# Designing a minibinder against Hpr(Ser) kinase/phosphatase

The surface that this minibinder covered on Hpr(Ser) kinase/phosphatase from Streptosporangium was built mainly from two helical stretches and nearby loops. It mixed aliphatic side chains and histidines with several arginines and acidic residues. All structures and outcomes here were computed predictions, with no support from experiment.

Target sequence: MTTAETQRIVAVRSAGRVLAAVVGDKLIAAWPRIAPHVPGTSSEPLQEGSHAAIAGVVVPDDVGDARRLINAHLHVLHLTRGTVCVHAVAMCRPGGAAVLLLGGHGSGKTLTGLALAARGWNWLAGDVTLVDVASDGGPTVRGGTSAVLGRRASVRRWFPELGLPEEGAEVVDLCRSGPLPLAAPTRLPVAGAVLVDVDGDPLAAGGTMERVDRHTAATVWLHASGHLLDRVLDSGEQPLRLLETGPAQRQRIRYVHTLTGRVGLYAARGAPAEIAAHIEQSFTPWGRA

Starting binder: GRRRRRRILRLLEAVIRNLLQRRNEDFEEFKARLLGIIRDERASYIDRIIASALYDIIRLIERGEFDPDDIRFFLRFLAYLLRRFLRRR

The binder had 89 residues in four helices, so every residue numbered above 100 belongs to the target. Each trial was built on, and compared with, the best design so far, called the template.

## 1. R39->Y + F66->L

R39->Y + F66->L was expected to reduce affinity, and the starting design remained the template. On helix 2, R39 had rested against target V232, whereas tyrosine spread over D230, R231, V232 and P239 and hydrogen-bonded to the L229 backbone. Loop residue 66 lost its faint touch on R250, and binder S52 its hydrogen bond to R241. A wider footprint at one position did not guarantee a better design.

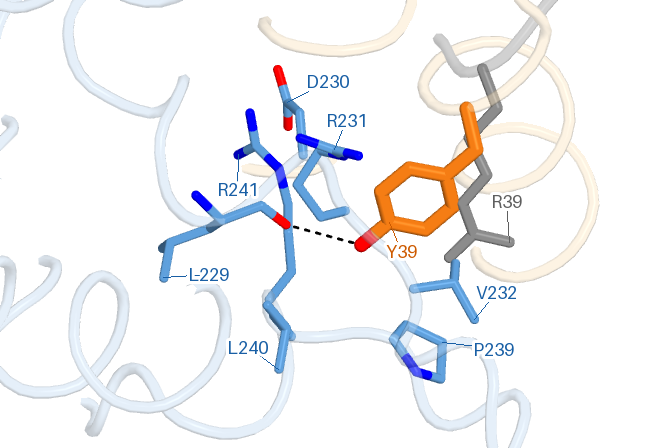
R39->Y near target L229 to V232 and P239, with the old side chain gray, the new one orange and target residues blue. In every panel, a dashed line is a polar contact in that particular model; the discussion ignores those that don't recur across predictions.

## 2. I50->T + D70->E

I50->T + D70->E left expected affinity about the same and was not kept. Position 50, on helix 3, only grazed target T219 either way. On helix 4, the longer glutamate gave up D70's salt bridge to R254 and hydrogen bond to H257, suggesting that these links were dispensable in this template.

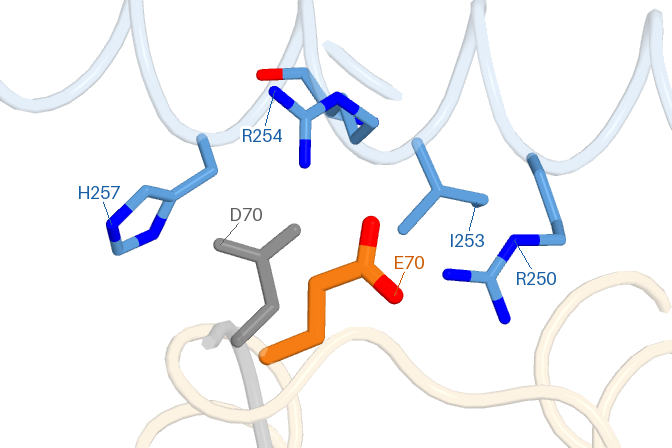
D70->E beside target R250, I253, R254 and H257.

## 3. I50->Y + D56->Y + F77->L

I50->Y + D56->Y + F77->L was expected to reduce affinity sharply and was discarded. D56, on helix 3, had formed salt bridges with target R241 and R252. Tyrosine offered packing and hydrogen bonds but no charge to balance those arginines, a plausible cause of the loss. The blame could not be isolated, since Y50 also reached T216 and T219, and residue 77 shifted from A218, T219 and L222 to H215.

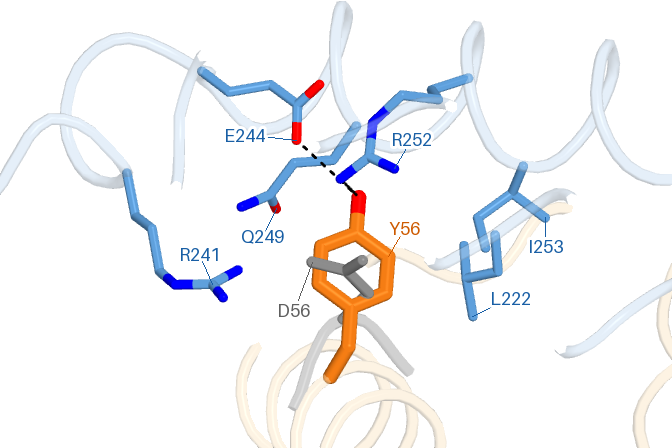
D56->Y among target L222, R241, E244, Q249 and R252.

## 4. Y45->T + F73->N + R76->L

For Y45->T + F73->N + R76->L, a large reduction in affinity was expected, so the template stood. Y45, on helix 3, had lain against target G103, G104 and L195, and F73, on helix 4, against A218 and H257. Their small polar replacements made little or no contact, while R76 had only brushed H215. Losing the two rings' packing was the likeliest explanation.

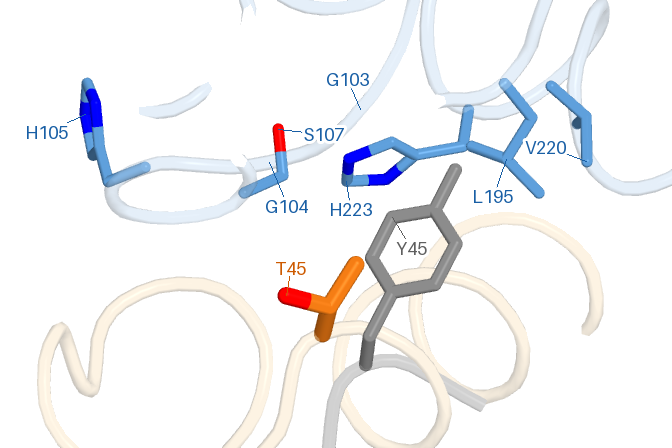
Y45->T near target G103, G104, S107 and L195.

## 5. R48->Q + R59->Q

R48->Q + R59->Q was expected to enhance affinity and became the template. On helix 3, Q59 exchanged arginine's hydrogen bond to the target R241 backbone for bonding and packing with Q249, while position 48 still skimmed H223. Binder L35 and R39 gained contacts with D230. Shedding positive charge may have suited this arginine-rich surface, though neither change was tested alone.

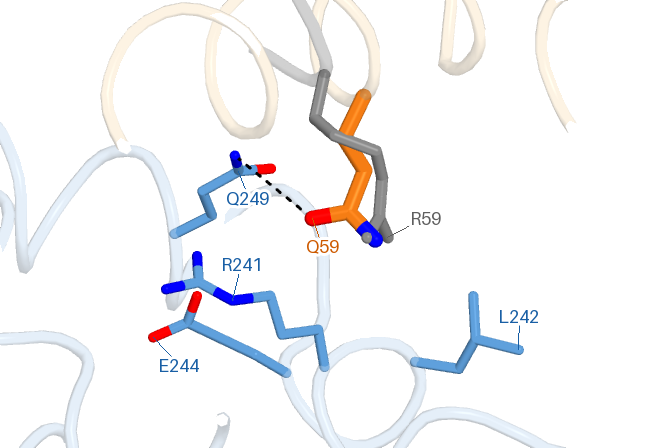
R59->Q with target R241, L242, E244 and Q249.

## 6. L60->F + R63->Q

With L60->F + R63->Q, expected affinity was reduced, and the pair was dropped. R63, on helix 3, had hydrogen-bonded to the target E244 backbone and to Q249, but the shorter glutamine scarcely reached them. F60 retained leucine's partners, Q249 and I253, and added R250. Either the missing bonds or the bulkier ring could have been responsible.

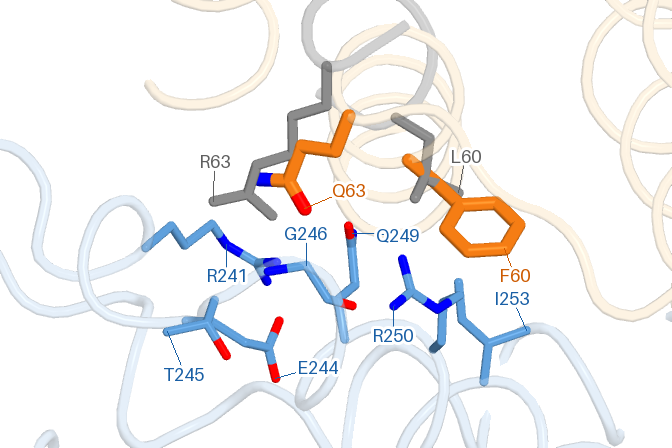
R63->Q + L60->F facing target E244, G246, Q249, R250 and I253.

## 7. Y55->W + F73->L

Y55->W + F73->L was expected to make little difference to affinity, and the template stayed. Tryptophan leaned on target R241 as tyrosine had. L73 still met A218 and H257, added T260 and made a backbone hydrogen bond with H215. Unlike asparagine in trial 4, leucine preserved the packing, so hydrophobicity seemed more important here than aromaticity.

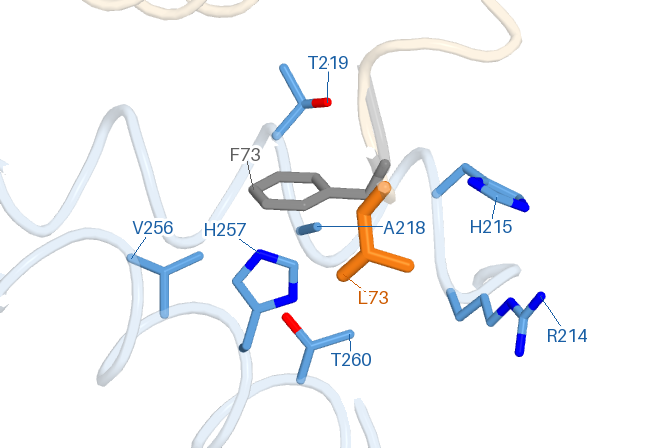
F73->L beside target H215, A218, H257 and T260.

## 8. I50->A + F77->L

I50->A + F77->L brought an expected enhancement in affinity, and both changes were carried forward. Alanine withdrew from a marginal contact with target T219, while L77, on helix 4, touched T219 as well as H215. Binder A53 also reached T219, and D56 reached I253, so smaller side chains may have let the helices settle better. This made F77->L a less likely culprit in trial 3.

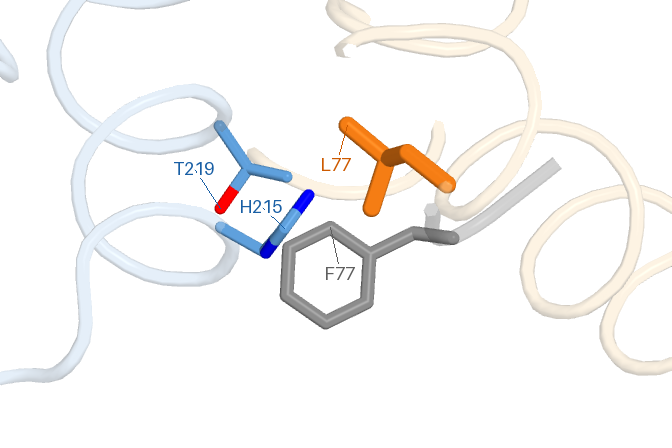
F77->L near target H215 and T219, with the old binder superimposed on the new pose.

## 9. L35->Q + S52->L + D69->Q

L35->Q + S52->L + D69->Q was expected to reduce affinity and was set aside. On helix 2, residue 35 lost its packing against target R241. L52 still touched H223 but lacked serine's hydrogen-bonding hydroxyl, and Q69 turned a salt bridge with R254 into a neutral hydrogen bond. Any of these losses could have contributed.

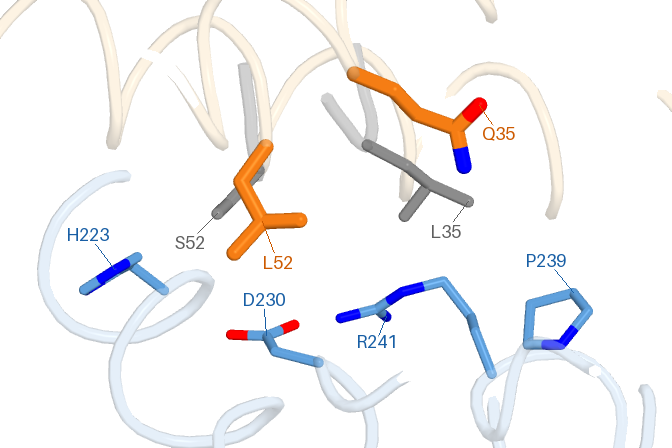
S52->L + L35->Q with target H223, D230, P239 and R241.

## 10. Y45->F + I49->V

Under Y45->F + I49->V, expected affinity held steady, and the template was retained. Phenylalanine covered target G103, G104 and L195 and added H223, while valine kept isoleucine's contacts with T219, V220 and H223. Glycines leave backbone exposed for a flat ring to lie on, which may explain why the hydroxyl seemed unnecessary.

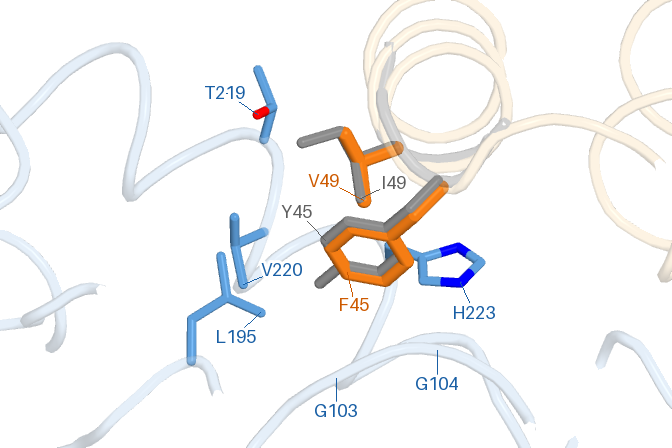
Y45->F + I49->V against target G103, G104, L195, T219, V220 and H223.

## 11. Q21->E + R39->L + Y80->A

Together, Q21->E + R39->L + Y80->A were expected to enhance affinity, giving a new template. L39 traded a hydrogen bond to the target D230 backbone for packing along D230, R231 and V232. Positions 21 and 80 had no stable contact before or after, but binder E65 gained packing and D67 a salt bridge with R250. Both leucine's fit and the lower positive charge might have helped.

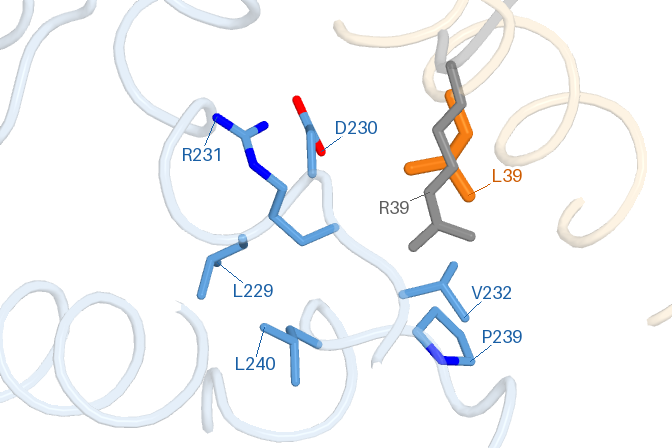
R39->L alongside target D230, R231, V232 and P239.

## 12. E65->Y + L77->A

E65->Y + L77->A was expected to reduce affinity and was not adopted. In the binder's loop, E65 had touched target G246 and P247 and formed a salt bridge with R250, whereas tyrosine merely packed against R250. A77 kept H215 but lost T219. The cost probably came from lost charge pairing, thinner packing, or both.

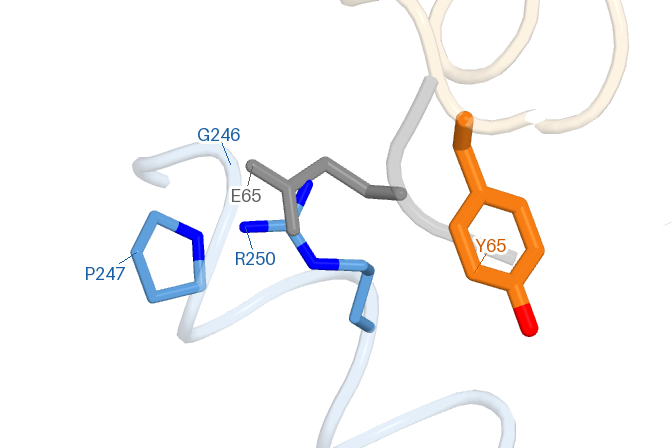
E65->Y near target G246, P247 and R250.

## 13. R4->K + I46->F

For R4->K + I46->F, the expectation was reduced affinity, leaving the template in place. Neither position 4, on helix 1, nor position 46, on helix 3, held a lasting target contact before or after. Binder D70 lost its salt bridge to R254, but that had been tolerated in trial 2, so the contacts offered no clear explanation.

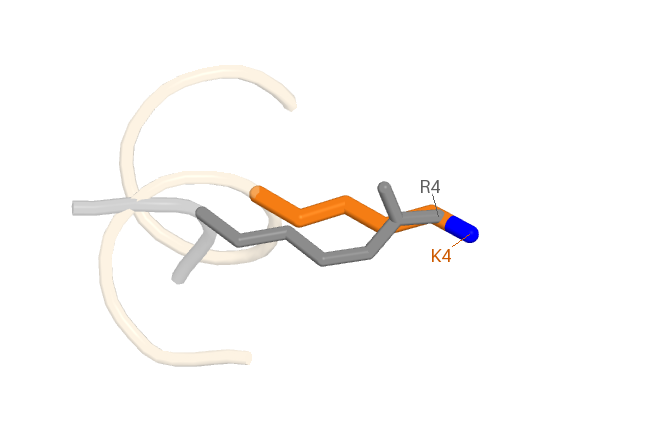
R4->K, with no target residue near enough to draw.

## 14. L39->Y + I46->F

L39->Y + I46->F reduced the expected affinity and was rejected. Tyrosine kept target D230 and V232 but lost R231, and binder D67 lost its salt bridge to R250. F46 again found no steady partner. Tyrosine at 39 had now appeared in two setbacks, although sharing I46->F with trial 13 left its role uncertain.

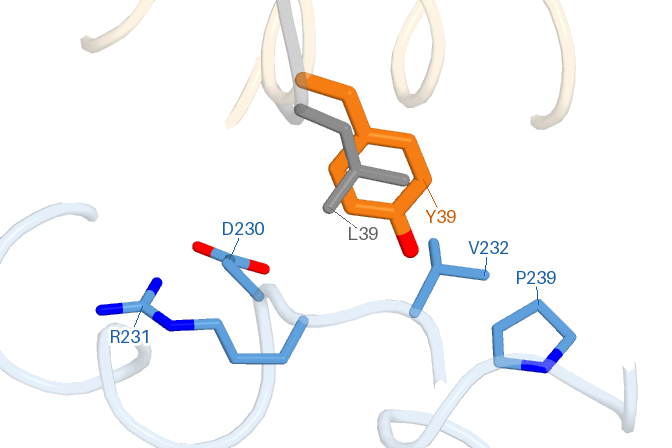
L39->Y beside target D230, R231, V232 and P239.

## 15. R5->D + V15->I + I49->G

R5->D + V15->I + I49->G was expected to reduce affinity, so the template was unchanged. The two helix 1 positions had no regular contact with the target. I49 had packed against T219, V220 and H223, and glycine left that patch largely uncovered. The gap was a plausible cause, although effects within the binder could not be excluded.

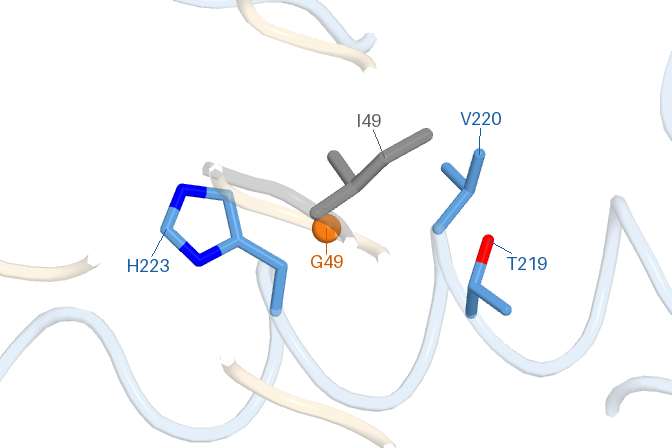
I49->G opposite target T219, V220 and H223.

## 16. I46->F + I49->G

I46->F + I49->G was expected to leave affinity roughly unchanged and was not carried forward. Glycine again hardly met the target, but F46 now packed against L195, T216 and V220. The ring, about one helical turn away, apparently used space vacated by isoleucine. Two changes previously seen only in setbacks thus seemed to compensate for each other.

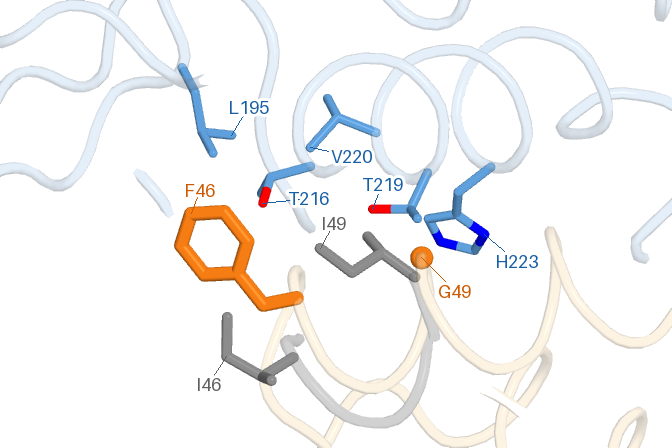
I49->G + I46->F with target L195, T216, T219, V220 and H223.

## 17. L35->F + R63->F + F74->W

From L35->F + R63->F + F74->W, no appreciable shift in affinity was expected, and the template stood. F35 extended from target P239 to D230 and R241. W74, on helix 4, kept L222, I253, V256 and H257, added A218 and hydrogen-bonded to H257. F63 lost all of arginine's contacts, so gains and losses may have cancelled.

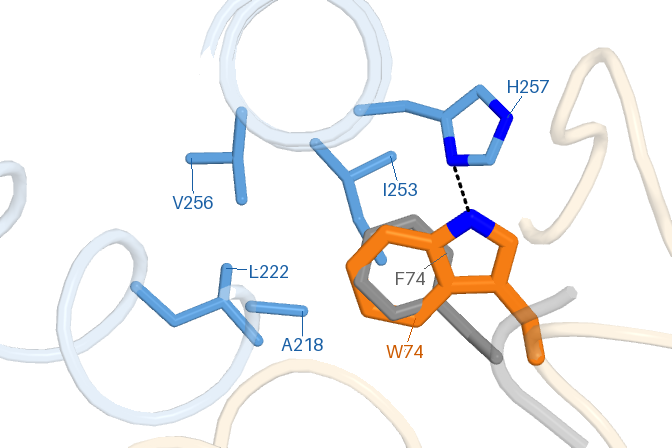
F74->W among target A218, L222, I253, V256 and H257.

## The best design

The template from trial 11 was the best overall, with greatly enhanced predicted affinity relative to the start and a confidently modelled interface. It carried Q21->E + R39->L + R48->Q + I50->A + R59->Q + F77->L + Y80->A.

Final binder: GRRRRRRILRLLEAVIRNLLERRNEDFEEFKARLLGIILDERASYIDQIAASALYDIIQLIERGEFDPDDIRFFLRLLAALLRRFLRRR

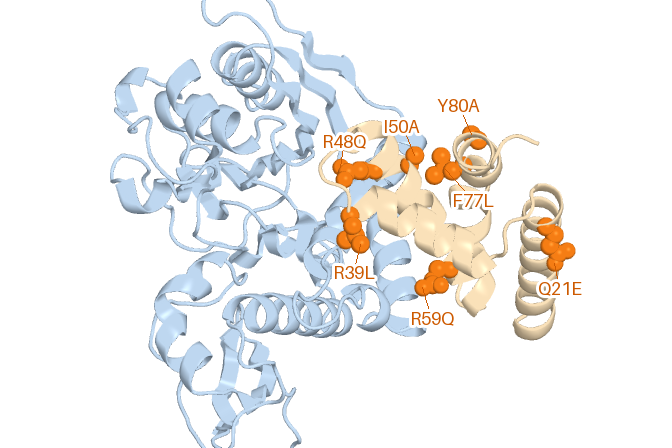
The final complex, with the target pale blue, the binder pale orange and side chains that differ from the start as orange spheres.

## What this target wanted

The predictions favored hydrophobic packing from binder helices 3 and 4. That meant a ring at 45 over target G103 and G104, isoleucine or valine at 49 against V220 and H223, and substantial nonpolar side chains at 60, 73 and 74 around I253 and H257. Leucine was favored at 39, against the D230 to V232 loop, and at 77 when paired with alanine at 50.

They also favored acids facing the target's arginines: binder D56 for R241 and R252, and E65 and D67 for R250. S52 and R63 supplied hydrogen bonds, though these could be lost when packing grew elsewhere. Neutral residues were preferred to arginine at 39, 48 and 59 in the combinations that advanced.

The changes to avoid, by these predictions, were tyrosine at 39, 56 or 65, small polar residues at 45 and 73, and either F46 or G49 without the other. Because every trial combined changes, each single-position preference remained an inference.